# Fitting a minibinder to 5-hydroxyisourate hydrolase

How does a small helical protein settle onto a surface where leucines lie among histidines, tyrosines and positive charges? Covering hydrophobic groups usually pays, but polar groups stripped of water need new partners. That was the problem posed by this site, built from strands and loops, on bacterial 5-hydroxyisourate hydrolase.

The target sequence was: MATISTHILDTSSGAPASGVAVCLEVQNNDESWQELSHAWTDQDGRVKPFFLVEQPVGEGSYRLVFDTEPYYSSLSLDCFYPQVTVAFKITDSSQHYHVPLLISPYGYSTYRGS

The starting 69-residue minibinder was: PSFYEIVAAAVRIDESPSPDLEETRFYIGEARGMIARKKAAGSQEDMWDAEFGEIHLRQLQRVLARLEQ

Co-folded model of the target and the binder:
Amino acid sequence: MATISTHILDTSSGAPASGVAVCLEVQNNDESWQELSHAWTDQDGRVKPFFLVEQPVGEGSYRLVFDTEPYYSSLSLDCFYPQVTVAFKITDSSQHYHVPLLISPYGYSTYRGS
Amino acid sequence: PSFYEIVAAAVRIDESPSPDLEETRFYIGEARGMIARKKAAGSQEDMWDAEFGEIHLRQLQRVLARLEQ
């Protein structure tokens, strides 16, 4: 079954974003979201080797919800976003999906690594 | 500069209305060096970092192309 990891870089400080709470959710058929797992990024800003889940990760629509506001509050900075949500599809449940995030107090970006 | 500092610089330079030509060239060189070192180290995390670096190298190269036209 598929595995999912993330890496958060704080582009405002040039450092990894450590201690960010991240929730992994799957979309149900009624379009509601169900939590599969959550974790905190480590000293390198990573959830590794992957999110621990109690049920297999199959094909479907998923999202990572990053609690970026508490992270910036701990640095005494204001953050425009209360949290950041990155949705993605899993179409091959035999792969690993690395979903990175670049953050600043007033911007974010993501891309899929290969 | 560290991997994280190189990425932050690439984003800042790309967002700048008037990026500095010599600073852009400097970070292109640093990005290339960092990518090569990550590929040589070869762990899964190093390979993800190298891919990350290549995205930001292309970002910097686009800025440089605009500055040199």

The binder faced the target with its first and third helices. All structures and substitution effects here were computed, not measured. Each round tested one substitution against the best design so far, the parent.

## Round 1: S2Q

We begin in a binder loop, where S2, which only grazed target G14, became glutamine. Predicted binding was weaker. The variant could not be placed reliably, and so faint an original contact offered little explanation.

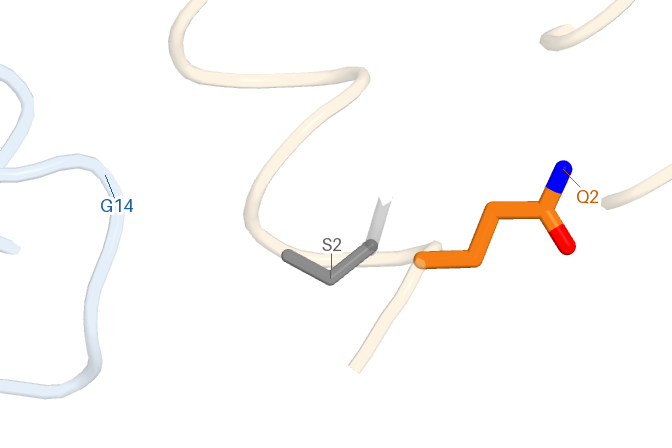
S2Q near target G14, with the old side chain in gray, the new one in orange and the target's residues in blue. Throughout, dashed lines are the polar contacts of just the one model drawn; the description keeps to bonds found in a majority of the models.

## Round 2: F3T

Next door, in helix 1, threonine replaced binder F3, whose ring rested on target L9. Predicted affinity decreased. No dependable pose emerged, but a small, polar side chain would probably cover that leucine less well.

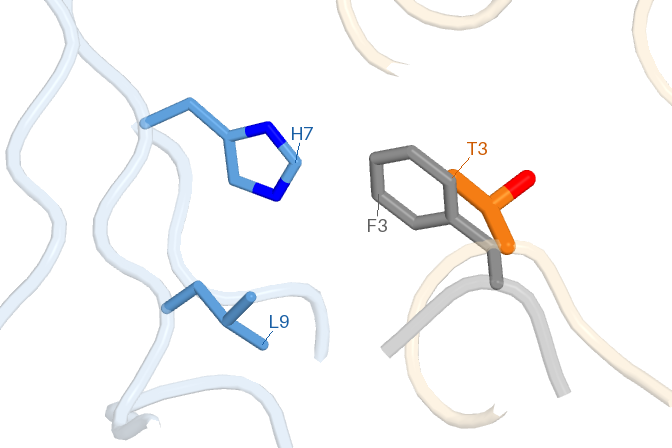
F3T with target H7 and L9.

## Round 3: E51H

Over in helix 3, binder E51 lay against target S114 and hydrogen-bonded to it, backbone included. Histidine here was predicted to be deleterious. Its placement was uncertain, though a shorter, largely neutral side chain may have been unable to reproduce glutamate's bonding.

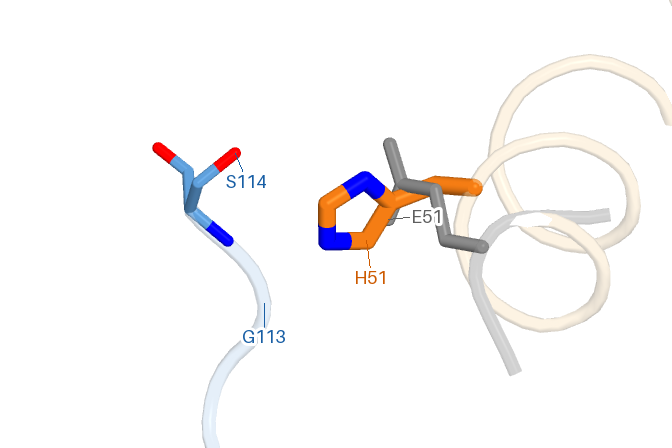
E51H beside target G113 and S114.

## Round 4: E5Q

Binder E5, in helix 1, just brushed target G14, and glutamine exchanged its carboxylate for an amide. Predicted affinity was higher, and this variant replaced the starting design as the parent. Q5 made the same marginal contact, so the contacts did not explain the gain.

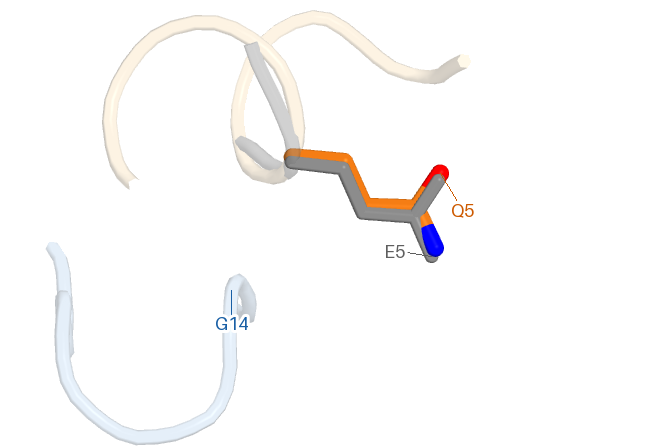
E5Q next to target G14.

## Round 5: E51Q

The same acid-to-amide exchange came to binder E51, the partner of target S114. The variant was expected to be a weaker binder, and E51 stayed. Q51 kept a hydrogen bond to S114 but lost the packing and the backbone bond. Taken with histidine, this suggested that a carboxylate engaged that serine more fully.

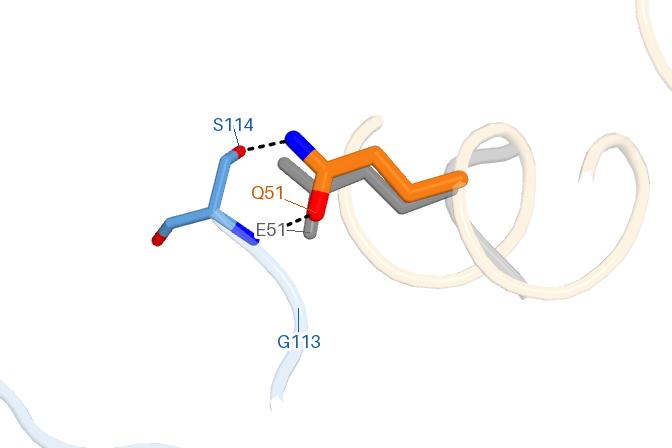
E51Q with target G113 and S114.

## Round 6: Q5T

Back at the rim, binder Q5, scarcely in contact with target G14, became threonine. Predicted binding was much weaker, so Q5 remained. There was no trustworthy pose to inspect. One possibility was that threonine, branched close to the backbone, suited the helix less than either glutamate or glutamine.

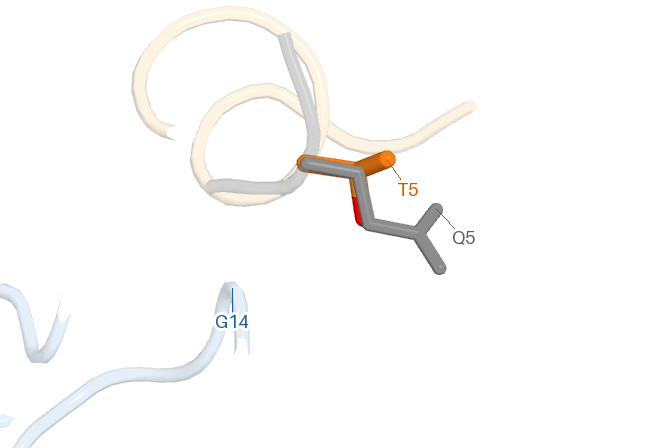
Q5T near target G14.

## Round 7: A8T

One turn along helix 1, threonine replaced binder A8, which sat against target T11. Predicted affinity decreased sharply. The bound arrangement was unresolved, but the larger side chain may have crowded a close fit or unsettled the helix.

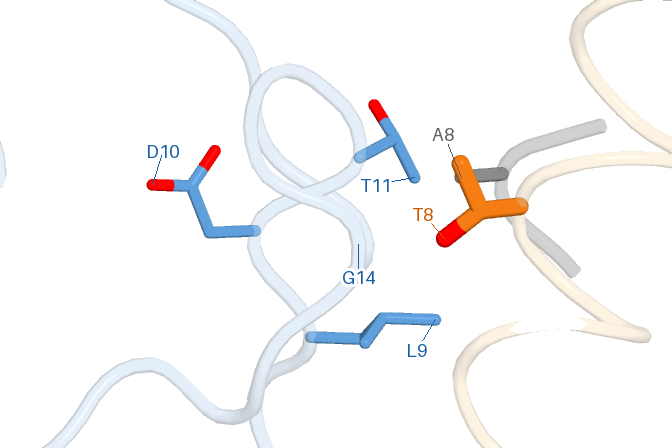
A8T among target L9, D10, T11 and G14.

## Round 8: F52L

Binder F52 reached from helix 3 to target L9, P100, L102 and Y111. What happened when leucine took its place? Predicted binding was much stronger, and L52 joined Q5 in the parent. The leucine touched L9 and Y111, a smaller footprint than the ring's. Perhaps it let the helix seat more comfortably while keeping the patch hydrophobic, although the contacts alone did not show why.

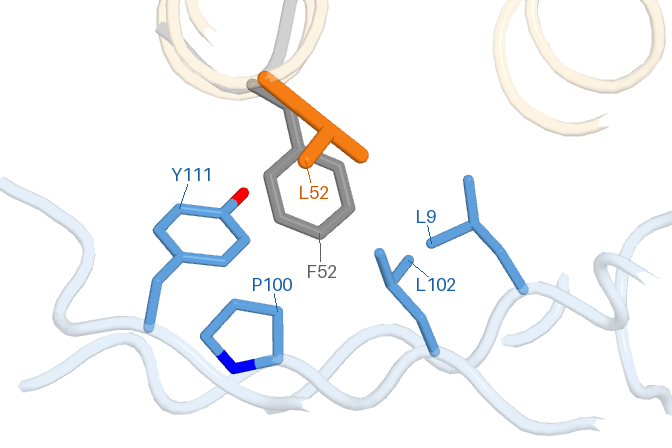
F52L with target L9, P100, L102 and Y111.

## Round 9: D49P

Also in helix 3, binder D49 formed a salt bridge with target R46. Proline here was predicted to be strongly deleterious. The variant had no reliable pose. Proline carries no charge and cannot donate a backbone hydrogen bond, so both the ion pair and the helix probably suffered.

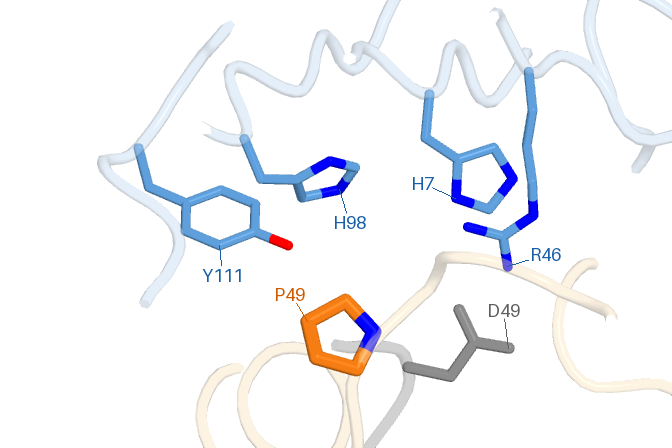
D49P laid onto the parent's pose, with target H7, R46, H98 and Y111.

## Round 10: Y4F

Binder Y4, in helix 1, nestled against target H7, L9, G14, A15 and P16, hydrogen-bonding to H7 and the backbone of D44. Phenylalanine removed only its hydroxyl. Predicted affinity was far lower. F4 kept the packing but lost the hydrogen bonds, which pointed to the hydroxyl as an anchor.

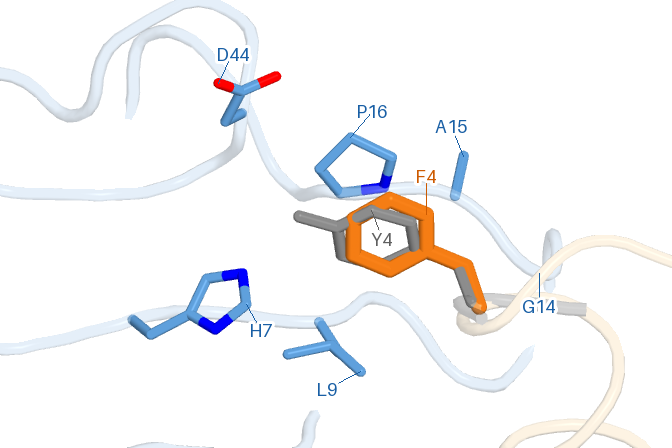
Y4F amid target H7, L9, G14, A15, P16 and D44.

## Round 11: E45D

Binder E45, in helix 3, leaned on target R46 and formed a salt bridge with K48. Aspartate shortened it by one carbon. Predicted affinity increased, and D45 was carried forward. It kept those interactions and added a salt bridge to R46, presumably because the shorter chain held its charge within reach of both basic residues.

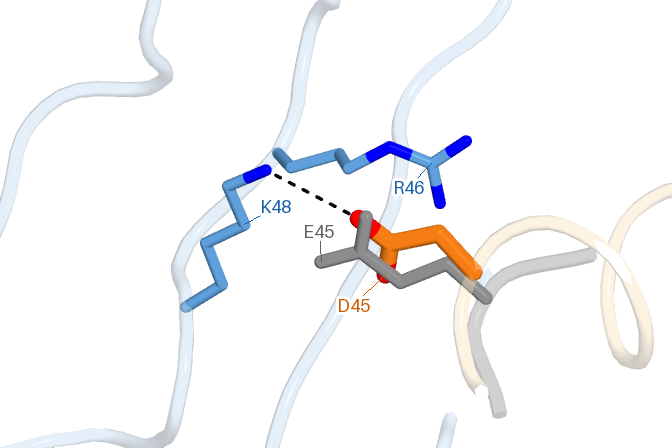
E45D beside target R46 and K48.

## Round 12: Y4H

Histidine next replaced binder Y4, the hydrogen-bonding partner of target H7 and D44. This variant was expected to be a far weaker binder. H4 still met target L9, G14, A15 and P16, but neither H7 nor D44. Although histidine can form hydrogen bonds, it probably lacked the reach.

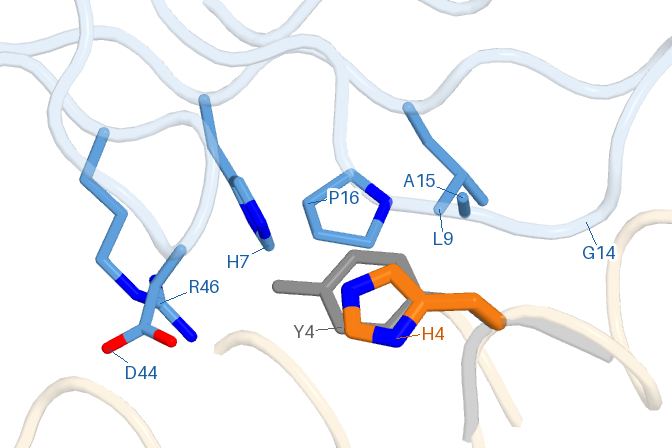
Y4H with target H7, L9, G14, A15, P16, D44 and R46.

## Round 13: D49R

Arginine reversed the charge of binder D49, which had paired with target R46. Predicted binding was far weaker. No pose could be trusted, but repulsion from R46 was plausible. Like proline, arginine removed the acid, so the missing salt bridge could account for both results.

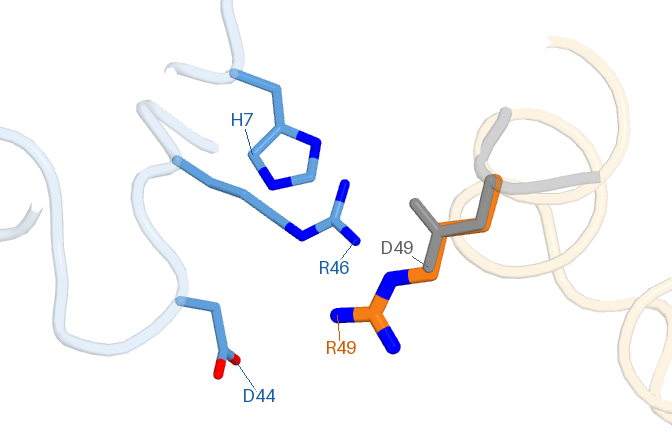
D49R laid onto the parent's pose, with target H7, D44 and R46.

## Round 14: E15L

Farther along helix 1, binder E15, which skimmed target Y106, became leucine. The substitution was predicted to be roughly neutral, and the parent kept E15. L15 found no lasting contact with the target, suggesting that this position contributed little to the interface.

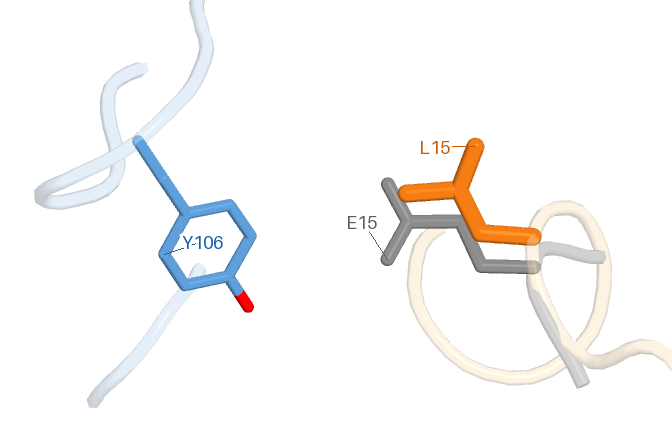
E15L near target Y106.

## Round 15: Y4T

Threonine removed the ring with which binder Y4 had reached target H7, P16 and D44. Predicted affinity decreased steeply. T4 touched only target L9, G14 and A15.

The changes spread, too. Binder F3 and L52 lost contact with target L9, and binder V11 with target T11, while binder V7 gained target L102. Every replacement for Y4 had forfeited its hydrogen bonds, the likeliest shared cause.

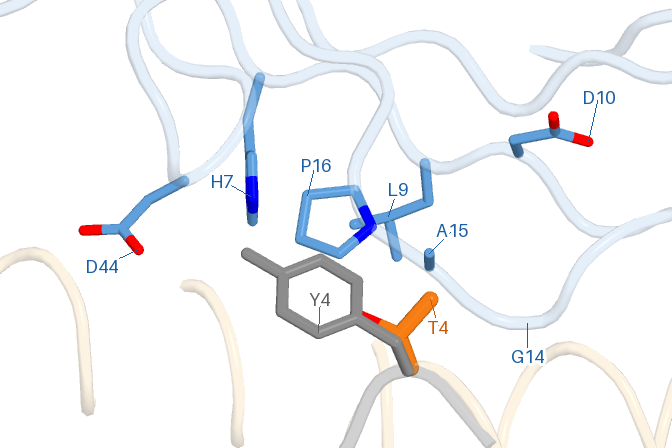
Y4T among target H7, L9, D10, G14, A15, P16 and D44.

## Round 16: D45Q

Neutral glutamine replaced binder D45, which had formed salt bridges with target R46 and K48. The substitution was predicted to be highly deleterious. Q45 lay against those residues without ion pairing, and binder V11 lost contact with target T11. Across glutamate, aspartate and glutamine, charge appeared to matter most, with length refining the fit.

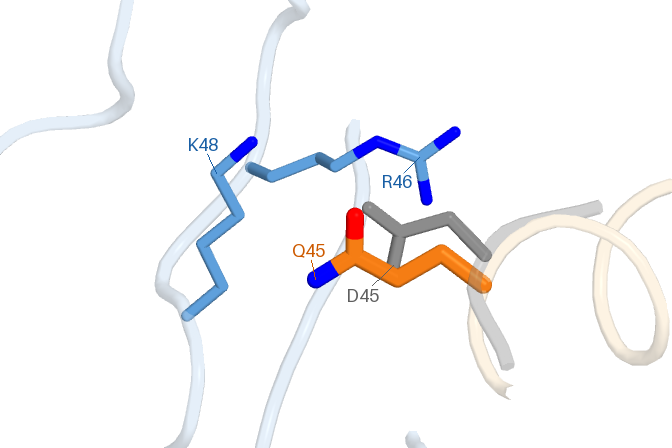
D45Q beside target R46 and K48.

## E5Q, E45D and F52L together

The best design carried these three substitutions and was expected to be a far stronger binder than the start. Its interface was modelled with confidence.

Its sequence was: PSFYQIVAAAVRIDESPSPDLEETRFYIGEARGMIARKKAAGSQDDMWDAELGEIHLRQLQRVLARLEQ

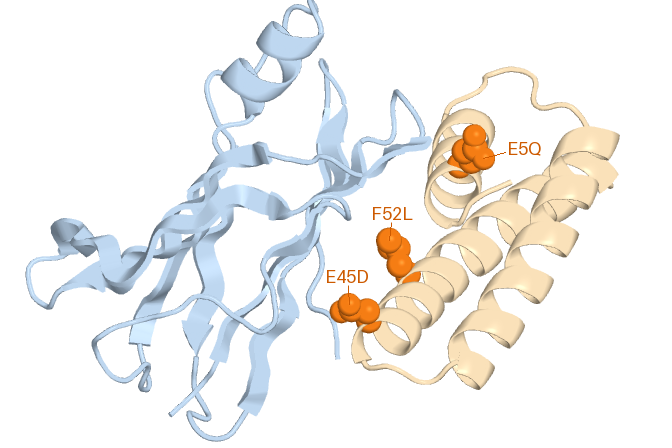
The final complex, with the target in pale blue, the binder in pale orange and the side chains changed by E5Q, E45D and F52L as orange spheres.

So what did this target want from a binder? On helix 1, the predictions favored tyrosine at position 4, with its hydroxyl reaching target H7 and the D44 backbone. Around it, they favored a large hydrophobic residue at 3, which joined binder V7 on target L9, and a small alanine at 8 against target T11. At the rim, serine at 2 and glutamine at 5 were preferred, for reasons the contacts left open.

On helix 3, they favored aspartates at 45 and 49 facing the target's R46 and K48 patch, and glutamate at 51 for target S114. Leucine was preferred to phenylalanine at 52, and in the final model it met target L9, L102 and Y111. Binder W48 lay on target H96 and H98, and binder I55 on target Y111, though neither position was varied.

The predictions argued against losing the Y4 hydroxyl, neutralizing or reversing the interface acids of helix 3, putting proline at 49, or placing threonine at 3, 4, 5 or 8.